User: The target is large ribosomal subunit protein eL31.

Target sequence: MSASDFEERVVTIPLRDARAEPNHKRADKAMILIREHLAKHFSVDEDAVRLDPSINEAAWARGRANTPSKIRVRAARFEEEGEAIVEAETAE

Starting nanobody, numbered sequentially along the chain: QLQLVESGGGLVQPGGSLRLSCEASGFTFSETVIGWYRQAPGKQRELVAFIMQLGGTRYADSVKGRFTISRDNAKNTVYLQMNSLRPEDTAIYYCATTLPDSPGSDTYTKYWGKGTPVTVSS

In silico complex, binder last:
Amino acid sequence: MSASDFEERVVTIPLRDARAEPNHKRADKAMILIREHLAKHFSVDEDAVRLDPSINEAAWARGRANTPSKIRVRAARFEEEGEAIVEAETAE
Amino acid sequence: QLQLVESGGGLVQPGGSLRLSCEASGFTFSETVIGWYRQAPGKQRELVAFIMQLGGTRYADSVKGRFTISRDNAKNTVYLQMNSLRPEDTAIYYCATTLPDSPGSDTYTKYWGKGTPVTVSS
Repeated sequence: MSASDFEERVVTIPLRDARAEPNHKRADKAMILIREHLAKHFSVDEDAVRLDPSINEAAWARGRANTPSKIRVRAARFEEEGEAIVEAETAE
Repeated sequence: QLQLVESGGGLVQPGGSLRLSCEASGFTFSETVIGWYRQAPGKQRELVAFIMQLGGTRYADSVKGRFTISRDNAKNTVYLQMNSLRPEDTAIYYCATTLPDSPGSDTYTKYWGKGTPVTVSS
């Protein structure tokens, strides 16, 4: 974690607030919630969070109207060029 | 029992190439993040590269463009292709993985191989 390591975690992220949105906005809200949660968990800026397409695919796995109430994400925090970055993919 | 076994190290001329292998057993390889680290004499162990379960890769700045990490889940093996080697790449190279202490645990333990030495010298 300091300059020469990475920190990996599997994080369960609640998506309940995305389900309050109209169907066509739920995926965007889910992605916002996921990014916010990971940024807070790893103490990085939201724009330093890189989400693999697998996360979006997991959020839509049951169709547009059936966003899951939570999602499991595998994320790794590391430093690149002196800046902290988080890479994330589905752990489903 | 969990094991990580590195191989492929050796003596090579500057500008040469080596391919390191890390063979894993005793855990579910395809569900892990695997990293390569190195430790030169008198220095702290440092991360060289890691590969995510779904194939995303990241590299230390000192090796970008020269080293390539890859995984073959069917063979439970991670590779580190090292090109354009320099004397400063001389180190013992270790592979490592991180596993939760039990299913669902928030506590993770890092496991290390025994290492494979690489010497880059004229």

Reply: All structures and binding changes discussed here are computational predictions, not experimental observations.

User: What happens on changing the binder's leucine 54 to glutamine and arginine 58 to leucine, both in CDR2?

Reply: Predicted binding stays about the same. Gln54 keeps the contacts with target Glu89 and adds a hydrogen bond to the Thr90 backbone. Leu58 gives up salt bridges to target Glu80 and Glu87 but reaches Ile85. Gains and losses may cancel, and the starting design remains the baseline.

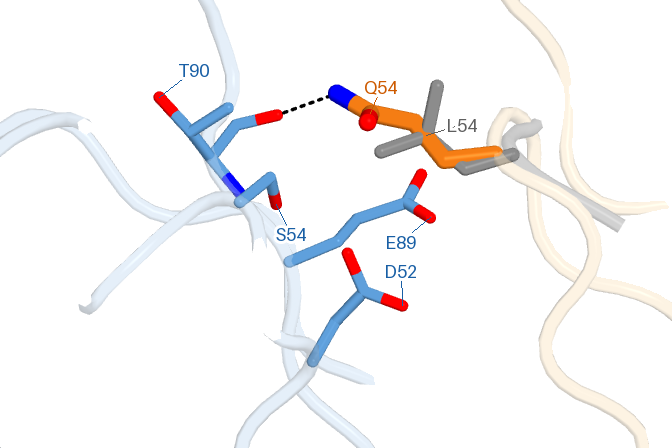
Leucine 54 to glutamine, with the old side chain gray, the new one orange and target residues, including Glu89 and Thr90, blue. Here and below, any dashes link polar atoms that lie close in one sampled model; the discussion ignores those that don't recur across predictions.

User: What about valine 33 to leucine in CDR1, with phenylalanine 50 to histidine in CDR2?

Reply: This variant is predicted to weaken binding. In the baseline, Val33 and Phe50 together cover target Phe6, Glu8, Arg74, Ala76 and Phe78. The variant cannot be placed reliably, so a poorer fit on this partly hydrophobic surface is only an inference.

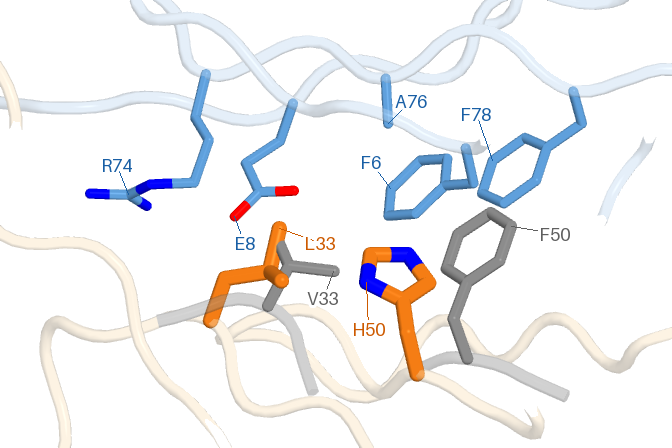
Valine 33 to leucine and phenylalanine 50 to histidine, with target Phe6, Ala76 and Phe78.

User: And tyrosine 108 to aspartate with lysine 110 to asparagine, in CDR3?

Reply: Binding is predicted to weaken greatly. Tyr108 lies against target Arg9 and hydrogen-bonds to the Val10 backbone, while Lys110 pairs with target Asp5. No dependable structure emerges, but losing both the ring and the positive charge plausibly loosens CDR3.

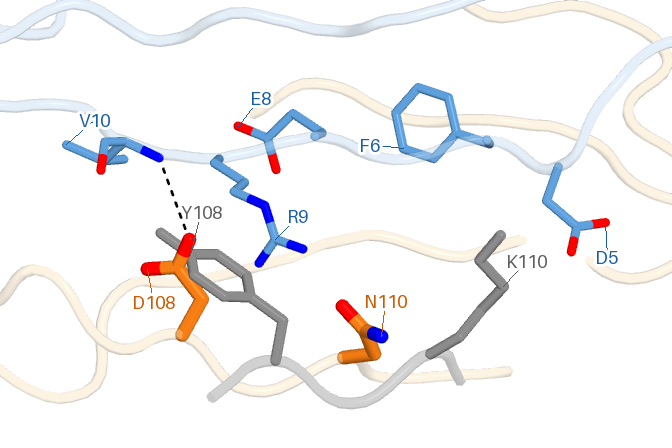
Tyrosine 108 to aspartate and lysine 110 to asparagine, with target Asp5, Arg9 and Val10.

User: What does glutamate 31 to aspartate do in CDR1?

Reply: It leaves predicted binding essentially unchanged. Glu31 only grazes target Arg74, and the backbone hydrogen bond that Asp31 makes to it brings no evident benefit.

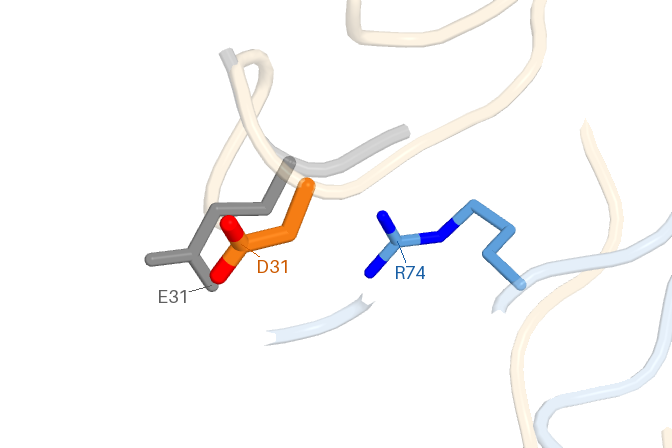
Glutamate 31 to aspartate, beside target Arg74.

User: How about phenylalanine 50 to leucine with arginine 58 to histidine?

Reply: Little change in binding is expected. Leu50 loses target Ala76 but retains Phe6 and Phe78. His58 rests against target Phe78 and Glu80 without arginine's salt bridges, suggesting that those are dispensable. The baseline is still the starting design.

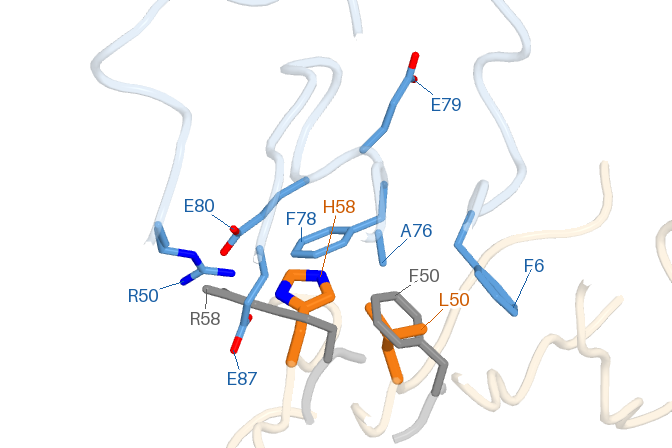
Phenylalanine 50 to leucine and arginine 58 to histidine, with target Phe6, Phe78, Glu80 and Glu87.

User: And valine 33 to isoleucine with arginine 58 to histidine?

Reply: The pair is predicted to strengthen binding and becomes the baseline. Ile33 keeps valine's contacts with target Phe6, Glu8 and Arg74, reaches Ala76 and adds a backbone hydrogen bond to Glu8. His58 stays on target Phe78 without the salt bridges, and binder Asp61 is no longer near the like-charged target Glu80. Isoleucine's extra carbon may fill space better, though neither replacement is tested alone.

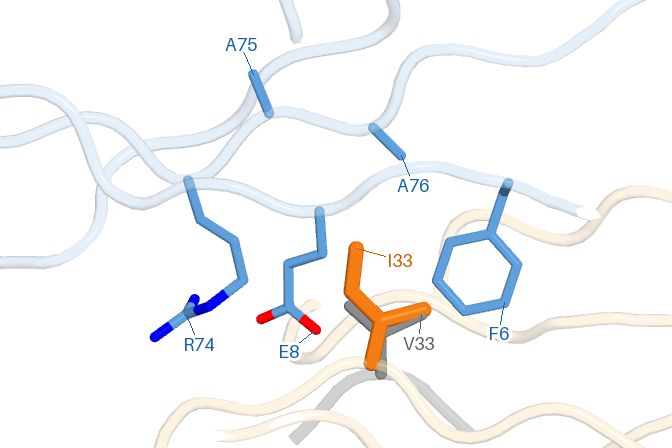
Valine 33 to isoleucine, among target Phe6, Glu8, Arg74 and Ala76.

User: What follows from phenylalanine 50 to isoleucine and tyrosine 108 to arginine?

Reply: Predicted binding weakens. Ile50 loses target Ala76, and Arg108 trades target Arg9 and Val10 for a salt bridge with Glu8. Binder Ile33 also loses its backbone hydrogen bond, and binder Leu47 leaves target Phe6. The new charge pair apparently cannot repay these losses.

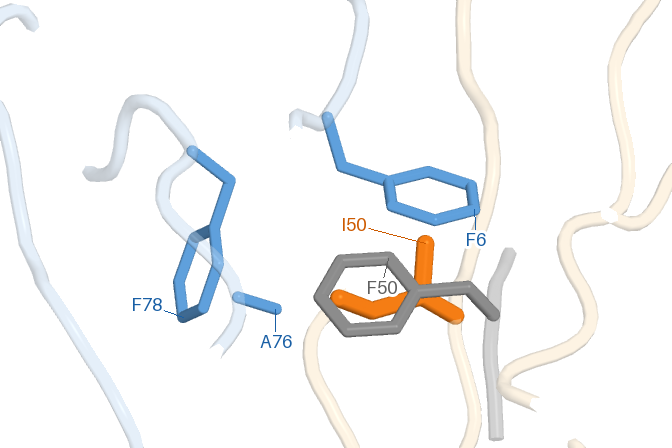
Phenylalanine 50 to isoleucine, with target Phe6, Ala76 and Phe78.

User: What about methionine 52 to glutamate and histidine 58 to aspartate, in CDR2?

Reply: They are predicted to weaken binding sharply. In the baseline, Met52 lies across target Glu87 and Glu89, and His58 meets target Phe78. The variant's placement is uncertain, but two new negative charges would probably be repelled by this acidic region.

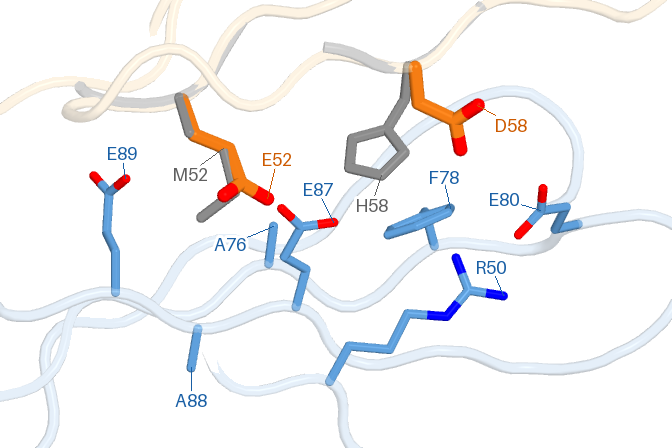
Methionine 52 to glutamate and histidine 58 to aspartate, laid onto the baseline's pose near target Phe78, Glu80, Glu87 and Glu89.

User: And glycine 56 to isoleucine, in the same loop?

Reply: Computed binding holds about level. Gly56 hardly reaches target Glu87, whereas Ile56 contacts both it and target Asp52. A hydrophobic side chain may gain little against carboxylates, and it is not kept.

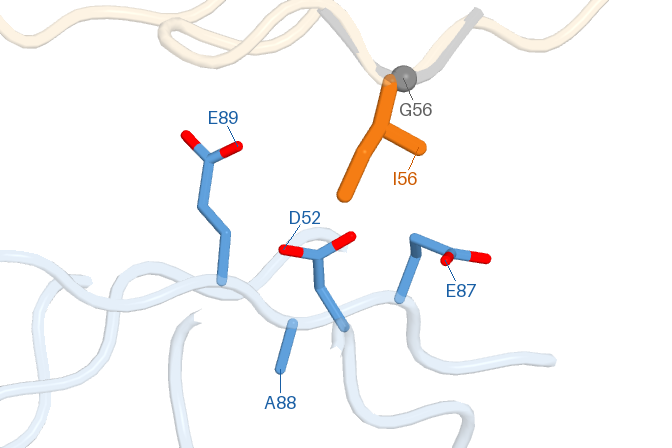
Glycine 56 to isoleucine, near target Asp52 and Glu87.

User: How does histidine 58 to tyrosine fare with aspartate 106 to methionine in CDR3?

Reply: This combination is predicted to weaken binding. Tyr58 meets target Phe78 as histidine does, and either side chain at binder position 106 only brushes target Arg9. The contacts do not explain the result.

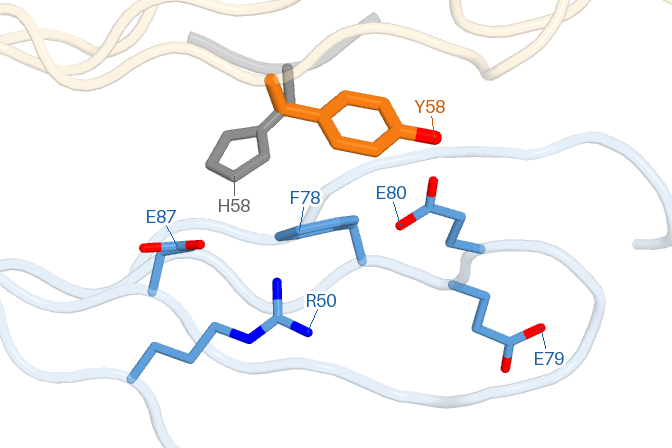
Histidine 58 to tyrosine, with target Phe78, Glu80 and Glu87.

User: What about threonine 98 to lysine and tyrosine 108 to tryptophan, in CDR3?

Reply: No appreciable binding change is predicted, so the baseline stands. Thr98 has little contact, while Lys98 forms a salt bridge with target Asp5 and a hydrogen bond to the Phe6 backbone. Trp108 covers target Glu8 and Val10 but loses tyrosine's Arg9 contact and hydrogen bond, perhaps offsetting the gains.

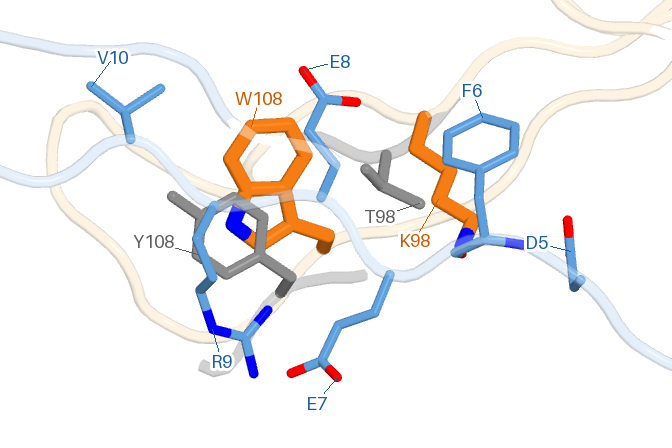
Threonine 98 to lysine and tyrosine 108 to tryptophan, along target Asp5 through Val10.

User: And glutamine 53 to valine, in CDR2?

Reply: This single replacement is predicted to strengthen binding, and it joins the baseline. Both residues lean on target Arg74 and hydrogen-bond through their backbone to target Glu89, so the contacts offer no explanation. Valine's compact, branched side chain might steady the loop.

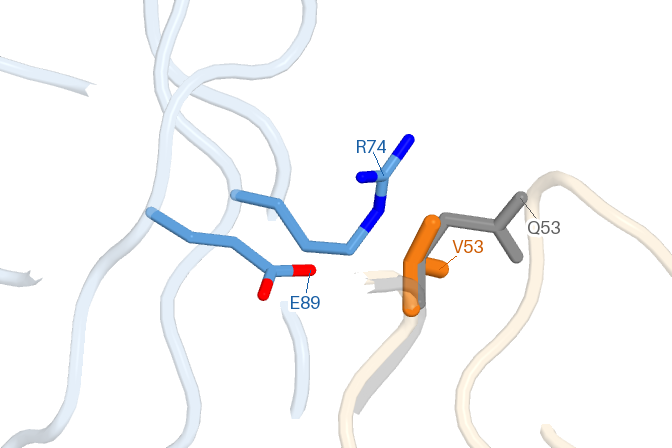
Glutamine 53 to valine, beside target Arg74 and Glu89.

User: What do threonine 98 to serine and tyrosine 108 to serine do?

Reply: Binding is expected to weaken. Ser98, like threonine, scarcely meets target Glu8. Ser108 loses tyrosine's hold on target Arg9 and Val10, making the missing ring the likelier cause.

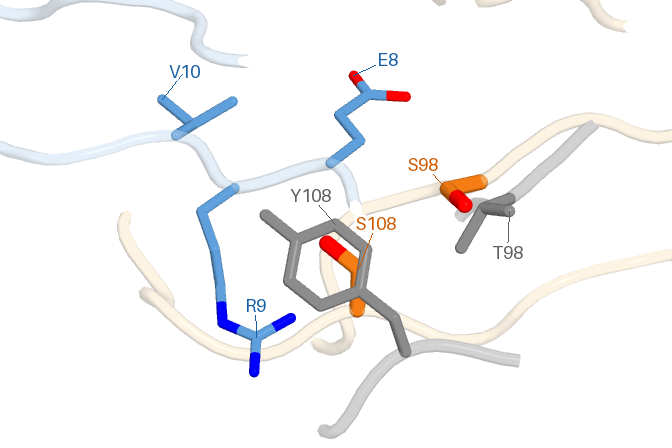
Threonine 98 to serine and tyrosine 108 to serine, with target Glu8, Arg9 and Val10.

User: How about phenylalanine 50 to valine with tyrosine 108 to phenylalanine?

Reply: Together they are predicted to strengthen binding, and both enter the baseline. Val50 keeps target Phe6 and Phe78 while losing Ala76. Phe108 lacks tyrosine's hydrogen bond but spreads over target Glu8, Arg9 and Val10. In the binder's framework, Gln44 and Leu47 gain contacts with target Ala3 and Ser4, respectively, while binder Lys64 loses its salt bridge to target Glu80. The nanobody may seat better overall, but neither replacement can take sole credit.

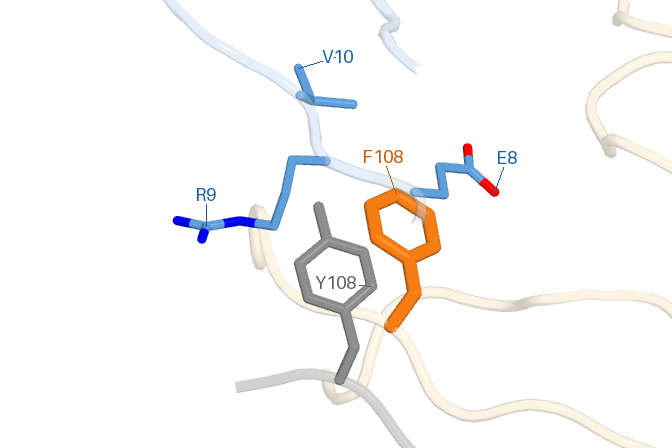
Tyrosine 108 to phenylalanine, against target Glu8, Arg9 and Val10.

User: And aspartate 106 to tyrosine with lysine 110 to methionine?

Reply: Here binding is predicted to weaken. Tyr106 loses aspartate's backbone hydrogen bond to target Arg9. Met110 still touches target Asp5 and Phe6 but lacks lysine's salt bridge and hydrogen bond. Binder Tyr37 and Leu47 also lose hydrogen bonds to target Asp5 and Ser4, suggesting a disrupted polar network.

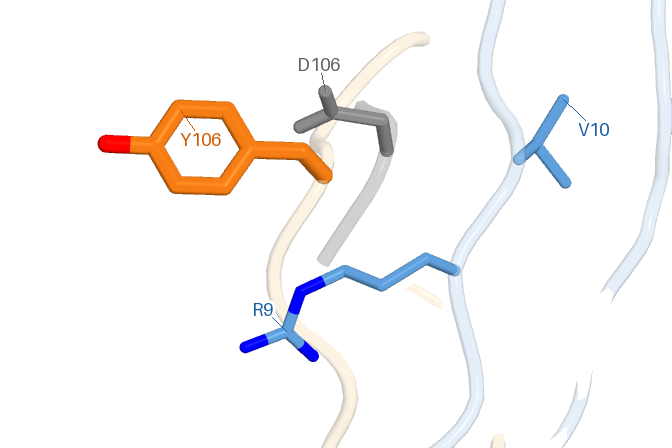
Aspartate 106 to tyrosine, near target Arg9 and Val10.

User: What about isoleucine 33 to threonine, with threonine 57 to asparagine in CDR2?

Reply: The variant is predicted to weaken binding severely. Thr33 hydrogen-bonds to target Glu8 but loses Arg74, and binder Thr98 loses the contacts it now makes in the baseline with target Phe6 and Glu8. Binder position 57 stays peripheral, so a smaller, polar residue at 33 is the more probable cause.

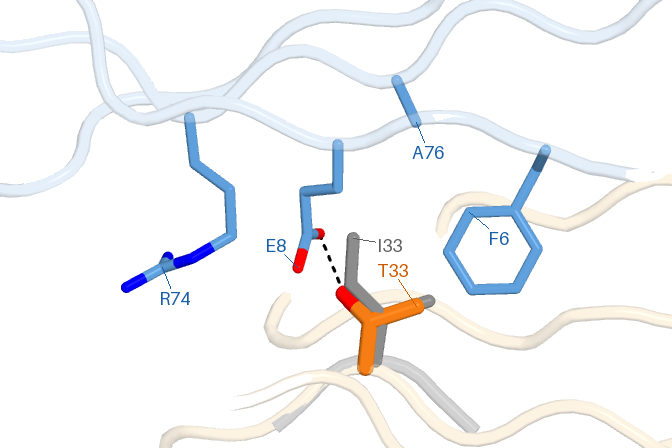
Isoleucine 33 to threonine, with target Phe6, Glu8 and Arg74.

User: And isoleucine 33 to glutamine?

Reply: On its own, this is predicted to weaken binding greatly. Ile33 nestles among target Phe6, Glu8 and Arg74, while Gln33 yields no trustworthy arrangement. A polar amide probably suits the ring and side-chain carbons there poorly.

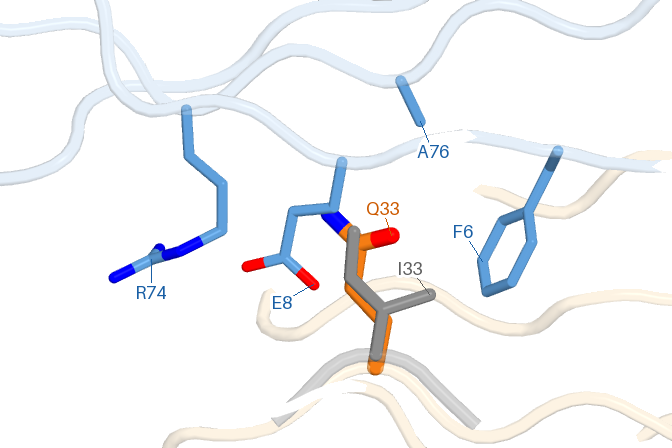
Isoleucine 33 to glutamine, with target Phe6, Glu8, Arg74 and Ala76.

User: What about threonine 107 to serine and phenylalanine 108 to histidine, in CDR3?

Reply: Predicted binding weakens steeply. Ser107 loses a marginal contact with target Arg9. His108 keeps target Val10 and hydrogen-bonds to Glu8 but no longer covers Arg9, and binder Asp61 approaches the like-charged target Glu81. The smaller, more polar ring may be a poor substitute.

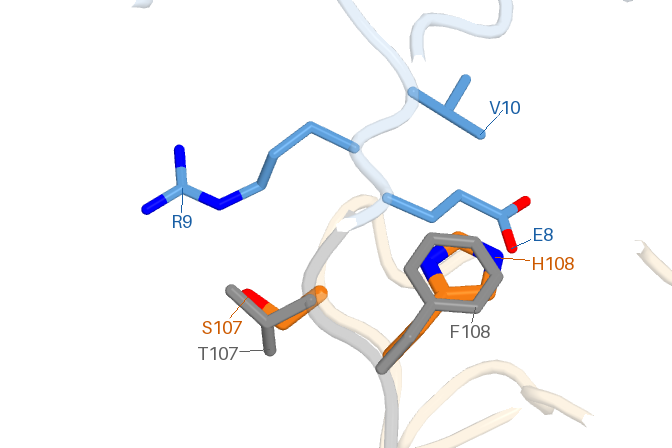
Threonine 107 to serine and phenylalanine 108 to histidine, with target Glu8, Arg9 and Val10.

User: Which design comes out best overall?

Reply: It is the baseline carrying valine 33 to isoleucine, phenylalanine 50 to valine, glutamine 53 to valine, arginine 58 to histidine and tyrosine 108 to phenylalanine. It is predicted to bind far more strongly than the start, with a confidently modelled interface.

Its sequence: QLQLVESGGGLVQPGGSLRLSCEASGFTFSETIIGWYRQAPGKQRELVAVIMVLGGTHYADSVKGRFTISRDNAKNTVYLQMNSLRPEDTAIYYCATTLPDSPGSDTFTKYWGKGTPVTVSS

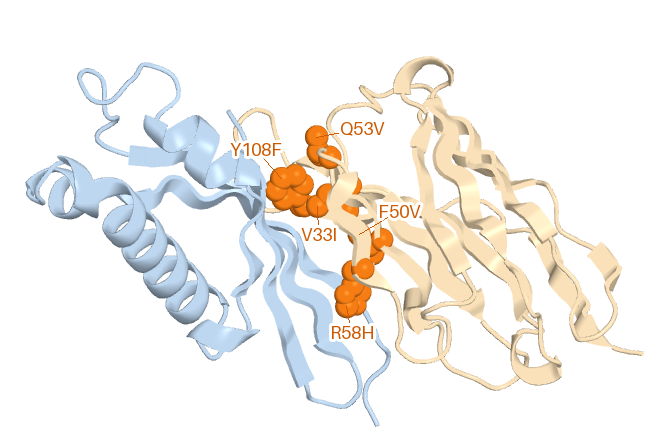
The whole final complex, with the target pale blue, the binder pale orange and side chains that differ from the start as orange spheres.

User: What does this target want from a binder?

Reply: The predictions favor hydrophobic coverage of the target's strands. That means isoleucine at binder position 33 against target Phe6, Glu8 and Arg74, valine at 53 against target Arg74, and a large, mostly nonpolar ring such as phenylalanine at 108 over target Glu8 to Val10. Around target Phe78, valine suffices at binder position 50 and histidine at 58.

They also favor keeping the polar anchors: binder Lys110 and Tyr37 with target Asp5, binder Leu47's backbone with target Ser4, and the CDR2 backbone with target Glu89.

They disfavor polar residues at binder position 33, small or charged ones at 108, removing the charge at 110, and acids at 52 and 58 facing the target's glutamates. Of these preferences, only those at 33 and 53 have support from single replacements; the rest are inferred from pairs or from modelled contacts.